# Tuning an antibody against a YabP/YqfC family protein

The target was a YabP/YqfC family sporulation protein from Bacillota, or possibly one domain of it.

Target sequence: MESLVSALELPQDLCLGAAVITALGCRELTIENHKGILEYGPECIRVLSGMCRIKITGCDLVISYFNREAMKIEGRIREIIYE

The binder was an antibody Fv, numbered here sequentially along each chain.

Starting sequences: VH: QVQLVQSGAEVKKPGASVKVSCKASGYFNKYLAINWMRQAPGQGLEWMGWILVKNRETTYADKFQGRVTFTLDTSISTAYMELSRLRSDDTAVYYCARELRSDGQYSSMKWGQGTLVTVSS VL: DVVMTQSPLSLPVTLGQPASISCRSSQSLVDSDGDNNLHWYLQKPGQSPQLLIYLASYPDWGVPDRFSGSGSGTDFTLKISRVEAEDVGVYYCMQDFQDSLTFGQGTKLEIK

Structure prediction before any mutation:
């Protein structure tokens, strides 16, 4: 029964591989299930997420936490743009 | 975008040492790795090694082990590469490049403009 | 040590014609996420290398659509569908899998 439910959720596995973005106001952004970083700077960070690219703009942007599962961006966030 | 600015061209005699600086705009994130490459005139790119910002752990390519030293000054966001006992075949453009490294996650490298080091008698 | 082998090393191309560059690694570049850790760089005359394609097949931001990457495991290809004058330079494949970086020898693309 559980094996069948897992097989029926193969599309969910693809969806579960999608990035999860959590914003805490305009000061903190957590991105889960990312694929890495293309660009890093105090005014712009570009993040890979499956088939999407996410551009974060702002001021004083720093990556305060970064590993395979998640990253945390802190600073003054202005835009979150899917490219 | 973040720029890496390297120190100016140097002319050295055989046997001397050279120290090339690489300054990042903005501060050094603890997840950065600073790579060093060189390119002799008319030749391909050659990786020299890297230094990790978090713990200053270094990895040197075998060819350069014992002659190269990487250091960091995080207070001014600057990495240094020092190559000792220079020979004429060390004449090359030396590049720094930064990437973010953690549990094997991809990060694109961004390169400095290069520093020409000429070793001649 | 991972050895990266490019071919051809010299690639004269007529303007407007396609170009293809091959890169072979001595061992698989596939990571635990299934991504190929192979990247393509272009070094234009007098400039630092710039990223074209990352993870074998993804173009960097702003890279023209005429550039595409393909391949998996140990065999990779960069294609330019229609070469333009601005494409002149040396193309490098690069692997960053594990704890080292290795470049191919470079492919010098010239307009004939």
């Amino acid at each position: 029964m559980e094996s069948l439910v897992s097989a029926l959720e193969l599309p969910q596995d693809l969806c579960l591989g999608a990035a999860v973005i959590t914003a805490l106001g305009c000061r903190e952004l957590t991105i889960e299930n990312h694929k890495g970083i293309l660009e890093y700077g105090p005014e712009c960070i570009r993040v890979l997420s499956g088939m999407c690219r996410i551009k974060i703009t702002g001021c004083d942007l720093v990556i305060s936490y970064f590993n395979r599962e998640a990253m945390k961006i802190e600073g003054r966030i202005r835009e979150i743009i899917y490219e | 975008q973040v720029q890496l600015v390297q120190s100016g061209a140097e002319v050295k005699k055989p046997g001397a040492s050279v120290k090339v600086s690489c300054k990042a705009s903005g501060y050094f994130n603890k997840y950065l790795a600073i790579n060093w490459m060189r390119q002799a005139p008319g030749q391909g790119l050659e990786w020299m090694g890297w230094i990790l910002v978090k713990n200053r752990e270094t990895t040197y390519a075998d060819k350069f082990q014992g002659r190269v030293t990487f250091t960091l000054d995080t207070s001014i966001s600057t990495a240094y590469m020092e190559l000792s006992r220079l020979r004429s075949d060390d004449t090359a453009v030396y590049y720094c490049a930064r990437e973010l490294r953690s549990d094997g996650q991809y990060s694109s490298m961004k390169w400095g403009q290069g520093t020409l080091v000429t070793v001649s008698s | 040590d991972v050895v990266m082998t490019q071919s051809p090393l010299s690639l004269p191309v007529t303007l407007g014609q396609p170009a293809s560059i091959s890169c072979r690694s001595s061992q698989s570049l596939v990571d635990s996420d299934g991504d190929n850790n192979l990247h393509w760089y272009l070094q234009k005359p007098g400039q630092s290398p710039q990223l074209l394609i990352y993870l074998a097949s993804y173009p960097d931001w702003g890279v023209p659509d005429r550039f595409s990457g393909s391949g998996s495991g140990t065999d990779f290809t960069l294609k330019i569908s229609r070469v333009e004058a601005e494409d002149v330079g040396v193309y490098y494949c690069m692997q960053d899998f594990q704890d080292s970086l290795t470049f191919g020898q470079g492919t010098k693309l010239e307009i004939k």

The site combined strands and loops. The target's strands presented hydrophobic and aromatic residues, including Ile37, Leu38, Tyr40, Tyr65 and Phe66, while its loops supplied the positively charged Lys35 and Arg68.

Every structure and binding effect described here was computed, not measured. Each mutant was compared with the parent, meaning the best design up to that point, and its changes were discarded unless it became the new parent.

## 1. Heavy-chain Asn29 to Asp

Heavy-chain Asn29 to Asp, placed in the starting design, shifted predicted binding unfavorably. In CDR-H1, the asparagine had hydrogen-bonded to target Tyr40 and the backbone of Ile63. The mutant could not be reliably positioned, but aspartate adds a charge and lacks the amide's hydrogen-bond donor, either of which may have mattered.

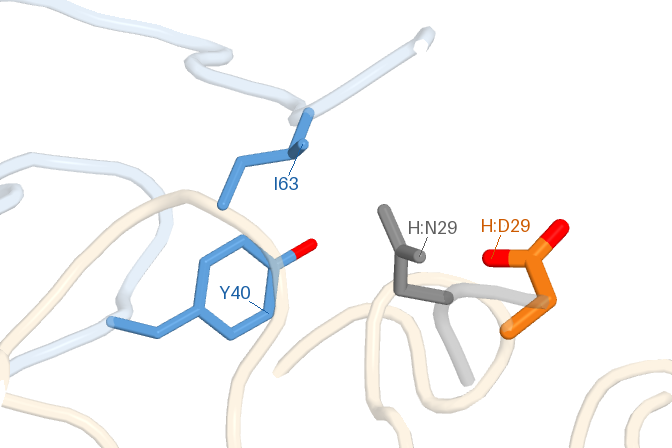
Heavy-chain Asn29 (gray) to Asp (orange), overlaid on the parent's pose, with target Tyr40 and Ile63 in blue. These views use one predicted model apiece and draw its polar contacts as dashes; only those that persist from model to model count as bonds in the text.

## 2. Heavy-chain Ser107 to Met and light-chain Asp35 to Tyr

In predicted binding, the mutant carrying heavy-chain Ser107 to Met and light-chain Asp35 to Tyr was impaired. The serine had only grazed target Ile37, whereas the aspartate had formed a salt bridge with target Lys35. No dependable pose emerged, so lost charge pairing and added bulk both remained possible causes.

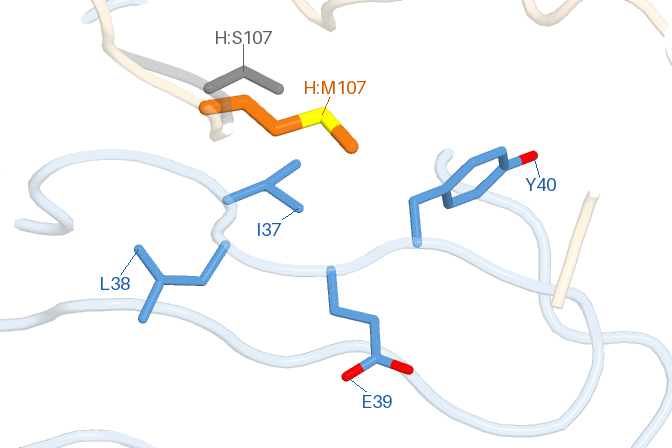
Heavy-chain Ser107 to Met beside target Ile37, Leu38, Glu39 and Tyr40.

## 3. Heavy-chain Gln105 to Val

Heavy-chain Gln105 to Val was predicted to leave the antibody binding more tightly. This CDR-H3 glutamine had hydrogen-bonded to target His34 and rested against His34 and Phe66. Valine gave up the hydrogen bonds but extended the packing to target Asn67 and Arg68, suggesting that a compact nonpolar group fitted better. The mutant became the parent.

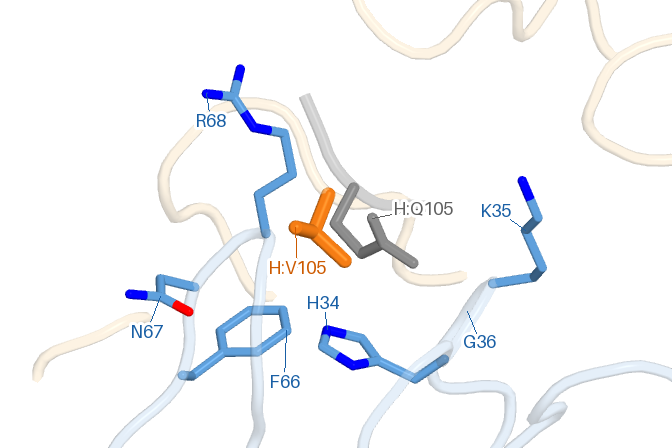
Heavy-chain Gln105 to Val with target His34, Phe66, Asn67 and Arg68.

## 4. Heavy-chain Leu32 to Tyr and Leu100 to Phe

Against the parent, the mutant with heavy-chain Leu32 to Tyr and Leu100 to Phe was computed to bind tighter. Tyr32 reached target Tyr40, where leucine had made no steady contact. Phe100 retained packing against target Ile37, Tyr40 and Phe66 and added Ile63, although heavy-chain Tyr27 lost touch with target Val62. The larger rings plausibly covered this hydrophobic patch better, and both were carried forward.

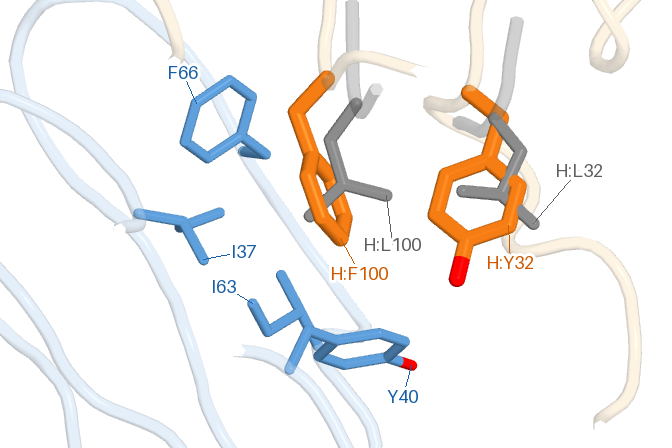
Heavy-chain Leu32 to Tyr and Leu100 to Phe with target Ile37, Tyr40, Ile63 and Phe66.

## 5. Heavy-chain Arg101 to Lys

Consider heavy-chain Arg101 to Lys, which worsened modelled binding. Arginine had merely brushed target Phe66, and lysine found no steady partner. Heavy-chain Val2 lost its backbone hydrogen bond with target Tyr40, while heavy-chain Ser108 gained one to the backbone of target Leu38. With the charge preserved, the cost may have been indirect.

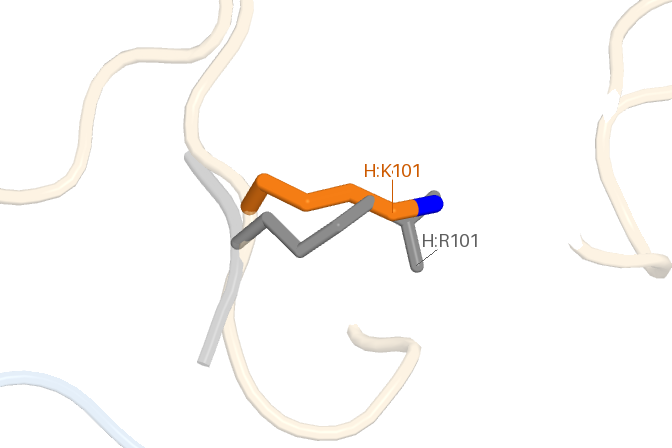
Heavy-chain Arg101 to Lys, with no target residue close enough to draw.

## 6. Heavy-chain Gly104 to Arg and Ser108 to Asn, and light-chain Tyr58 to Asn

The mutant combining heavy-chain Gly104 to Arg and Ser108 to Asn with light-chain Tyr58 to Asn was expected to bind worse. Position 104 lost its backbone hydrogen bond to target Arg68, and position 58 no longer lay against target Lys35 and Leu48. Asn108 gained contacts with target Leu38, but the losses, which extended to unchanged residues, apparently weighed more.

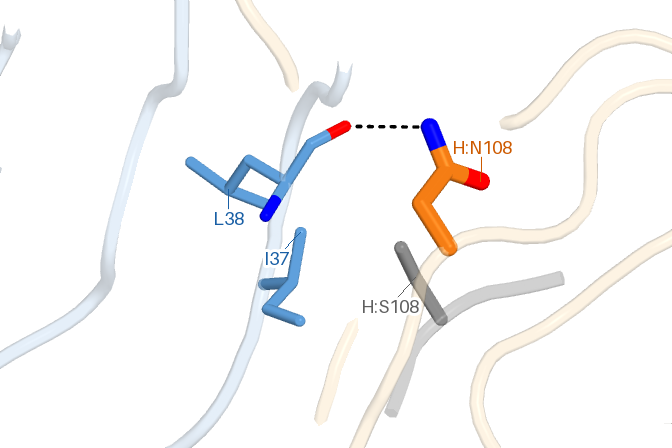
Heavy-chain Ser108 to Asn beside target Ile37 and Leu38.

## 7. Heavy-chain Tyr31 to Lys and Phe100 to Leu

Heavy-chain Tyr31 to Lys and Phe100 to Leu, placed in the parent, shifted predicted binding sharply for the worse. Tyr31 had leaned on target Tyr65 and Phe66, and Phe100 had covered the adjoining hydrophobic patch. The mutant's pose was uncertain, but removing both rings probably stripped away central packing.

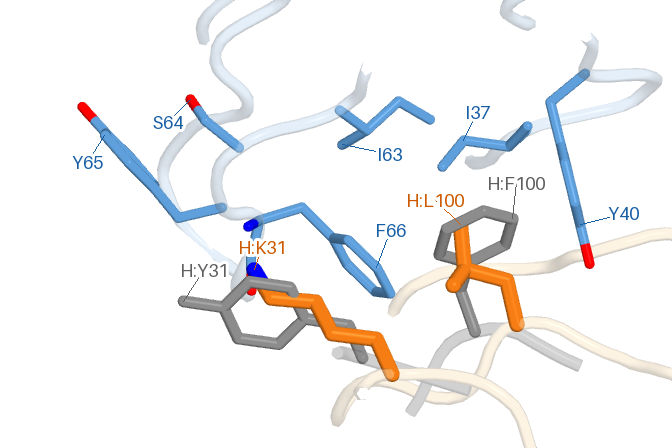
Heavy-chain Tyr31 to Lys and Phe100 to Leu with target Ile37, Tyr40, Ile63, Tyr65 and Phe66.

## 8. Heavy-chain Tyr106 to Asn, and light-chain Val30 to Leu and Asp60 to Tyr

In computed binding, the mutant with heavy-chain Tyr106 to Asn plus light-chain Val30 to Leu and Asp60 to Tyr was improved. Positions 106 and 30 made little or no contact before or after. In CDR-L2, Tyr60 turned a marginal contact into packing against target Leu38 and a hydrogen bond to its backbone. Neighboring light-chain Trp61 gained contacts with target Leu38, Arg53 and Glu83. Tyr60 seemed the likeliest contributor, though it was never tested alone. All three changes were kept.

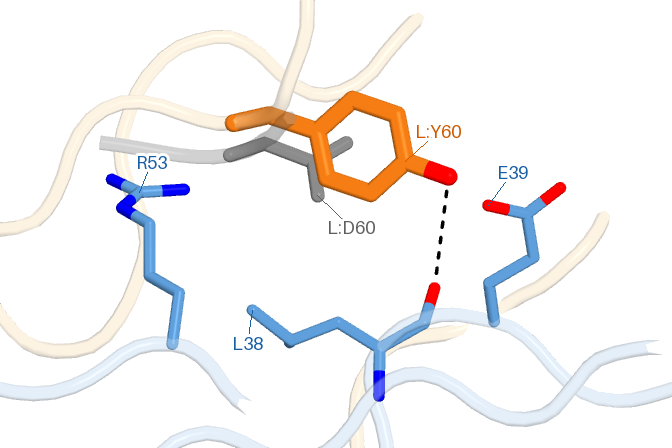
Light-chain Asp60 to Tyr near target Leu38, Glu39 and Arg53.

## 9. Heavy-chain Arg98 to Phe and light-chain Trp61 to Gln

Heavy-chain Arg98 to Phe with light-chain Trp61 to Gln was predicted to leave the antibody binding far less tightly. In the parent, Arg98 had only skimmed target Tyr40, while Trp61 had touched target Leu38, Arg46, Arg53 and Glu83. The mutant had no trustworthy pose, and this result alone could not separate the two changes.

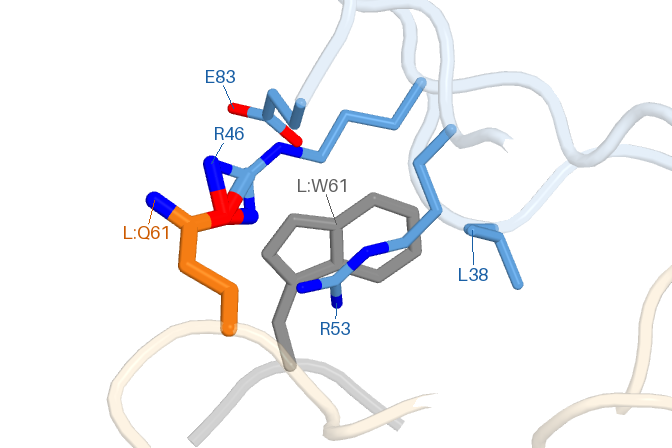
Light-chain Trp61 to Gln with target Leu38, Arg46, Arg53 and Glu83.

## 10. Heavy-chain Asp103 to Gly

Consider heavy-chain Asp103 to Gly, which weakened predicted binding. Aspartate had held no steady contact, and glycine scarcely reached target Arg68. Elsewhere, light-chain Trp61 lost its packing against target Arg53 and its hydrogen bond to Glu83. Glycine may have loosened CDR-H3, but the local contacts offered no explanation.

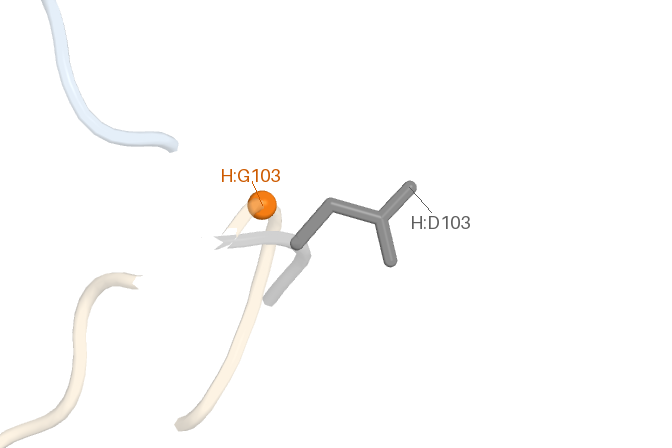
Heavy-chain Asp103 to Gly, with no target residue within drawing range.

## 11. Light-chain Trp61 to Lys

The light-chain Trp61 to Lys mutant was expected to bind about as well as the parent. Of the tryptophan's partners, lysine kept only target Arg46, bringing like charges together. Heavy-chain Gly104 also lost its hydrogen bond to target Arg68. The ring's broad contacts were apparently worth less than they looked.

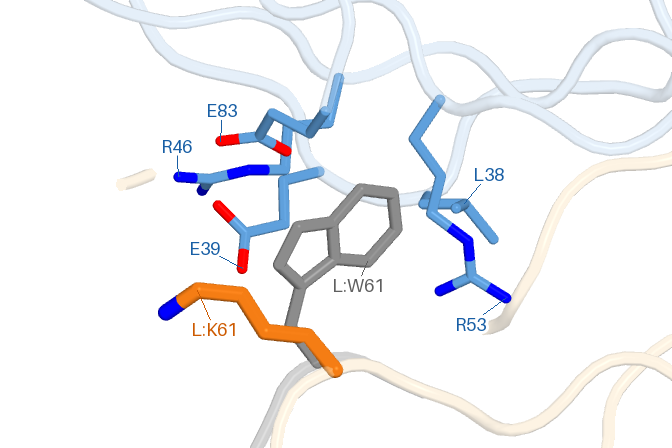
Light-chain Trp61 to Lys with target Leu38, Glu39, Arg46, Arg53 and Glu83.

## 12. Heavy-chain Gly104 to Gln and light-chain Trp61 to Gly

Heavy-chain Gly104 to Gln and light-chain Trp61 to Gly, placed in the parent, left modelled binding roughly where it was. Gln104 lost the backbone hydrogen bond to target Arg68, and Gly61 retained only a faint contact with target Arg53. Since the tryptophan again seemed dispensable, heavy-chain Arg98 to Phe became the likelier cause of the drop in mutant 9, perhaps by disturbing the base of CDR-H3.

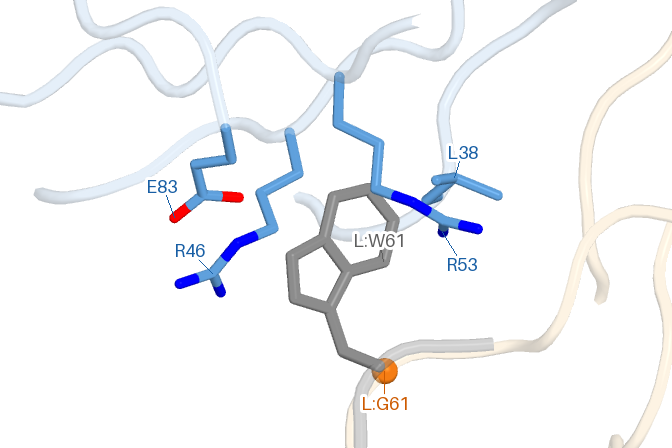
Light-chain Trp61 to Gly with target Leu38, Arg46, Arg53 and Glu83.

## 13. Light-chain Pro59 to Gln

In predicted binding, the light-chain Pro59 to Gln mutant was essentially unchanged. Both residues hydrogen-bonded to target Arg53 through their backbone, which probably explained why the side chain mattered little.

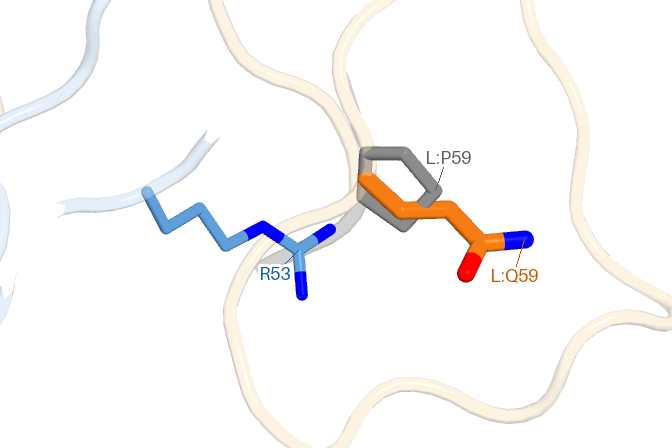
Light-chain Pro59 to Gln beside target Arg53.

## 14. Heavy-chain Glu99 to Ser

Heavy-chain Glu99 to Ser was computed to leave the antibody binding more tightly. Neither residue steadily touched the target. Light-chain Tyr58 gained packing against target Met51, while some other contacts with target Lys35, Asn67 and Arg68 disappeared. These shifts did not clearly explain the gain, which may have reflected how CDR-H3 settled. The mutant became the parent.

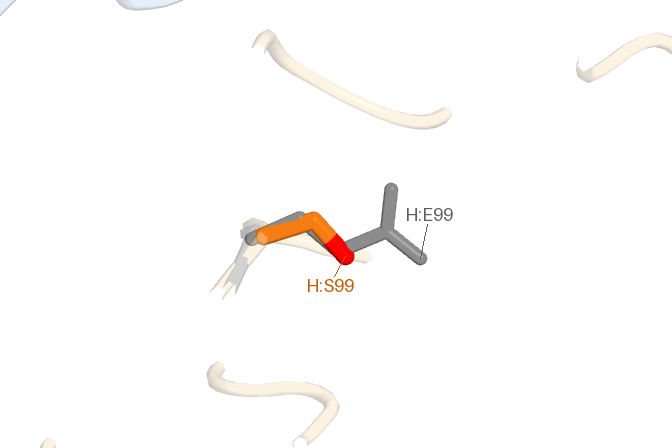
Heavy-chain Glu99 to Ser, with no target residue near enough to show.

## 15. Heavy-chain Tyr31 to Val

Against the parent, the heavy-chain Tyr31 to Val mutant was predicted to bind far more weakly. It could not be placed with confidence, but valine was presumably too short to replace a ring spanning target Tyr65 and Phe66. Unlike mutant 7, this one isolated the importance of Tyr31.

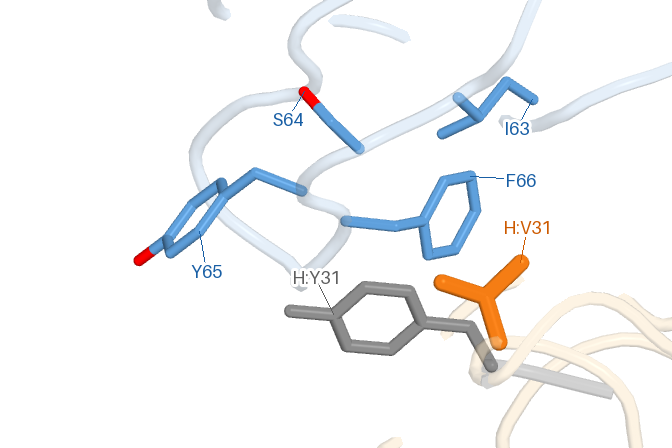
Heavy-chain Tyr31 to Val with target Ile63, Ser64, Tyr65 and Phe66.

## 16. Heavy-chain Tyr32 to Phe and Ser102 to Asp

Consider heavy-chain Tyr32 to Phe with Ser102 to Asp, which left expected binding about the same. Phenylalanine still lay against target Tyr40, suggesting that the hydroxyl was unnecessary. Asp102 lost the serine's packing against target Phe66 and the hydrogen bond to its backbone, and light-chain Tyr58 left target Met51, with no evident net cost.

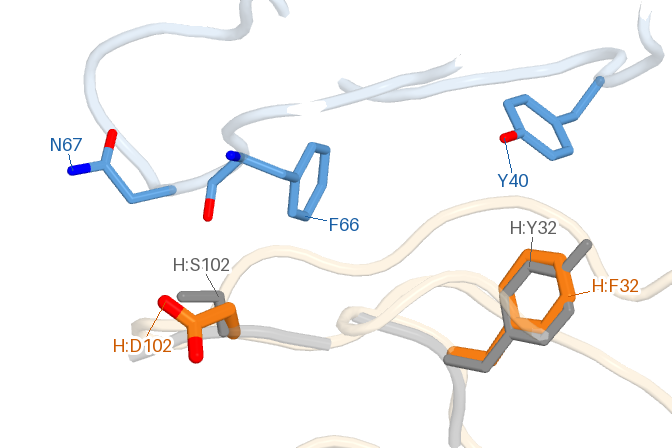
Heavy-chain Tyr32 to Phe and Ser102 to Asp with target Tyr40, Phe66 and Asn67.

## The resulting design and the target's preferences

Mutant 14 was the best design overall, with a confidently modelled interface and far better predicted binding than the start. It carried heavy-chain Leu32 to Tyr, Glu99 to Ser, Leu100 to Phe, Gln105 to Val and Tyr106 to Asn, plus light-chain Val30 to Leu and Asp60 to Tyr.

Final sequences: VH: QVQLVQSGAEVKKPGASVKVSCKASGYFNKYYAINWMRQAPGQGLEWMGWILVKNRETTYADKFQGRVTFTLDTSISTAYMELSRLRSDDTAVYYCARSFRSDGVNSSMKWGQGTLVTVSS VL: DVVMTQSPLSLPVTLGQPASISCRSSQSLLDSDGDNNLHWYLQKPGQSPQLLIYLASYPYWGVPDRFSGSGSGTDFTLKISRVEAEDVGVYYCMQDFQDSLTFGQGTKLEIK

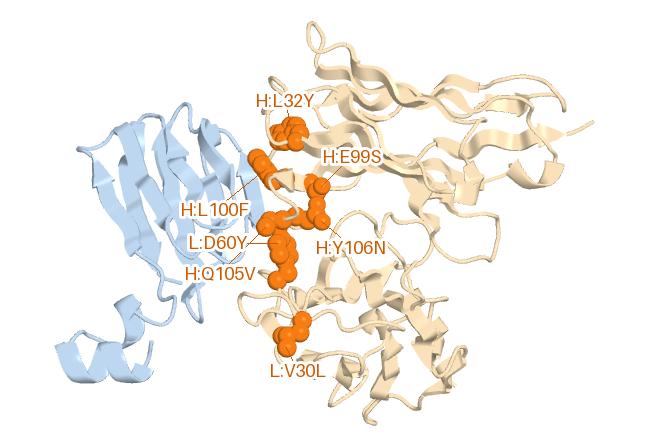
The final complex, with the target in pale blue, the antibody in pale orange and the changed side chains as orange spheres.

The predictions favored aromatic rings over the target's hydrophobic strands. The clearest case was heavy-chain Tyr31 against target Tyr65 and Phe66. Rings at heavy-chain 32 and 100 near target Tyr40, and at light-chain 60 against target Leu38, were also favored, though only in combined changes. Single changes supported a compact valine at heavy-chain 105, serine over glutamate at 99 and a neutral amide at 29.

The predictions argued against removing the heavy-chain Tyr31 ring or assuming that heavy-chain residues with little contact, such as Arg101, Asp103 and probably Arg98, were free to change. More tentatively, they favored keeping light-chain Asp35 opposite target Lys35. Light-chain positions 59 and 61 appeared to leave room for quite different side chains.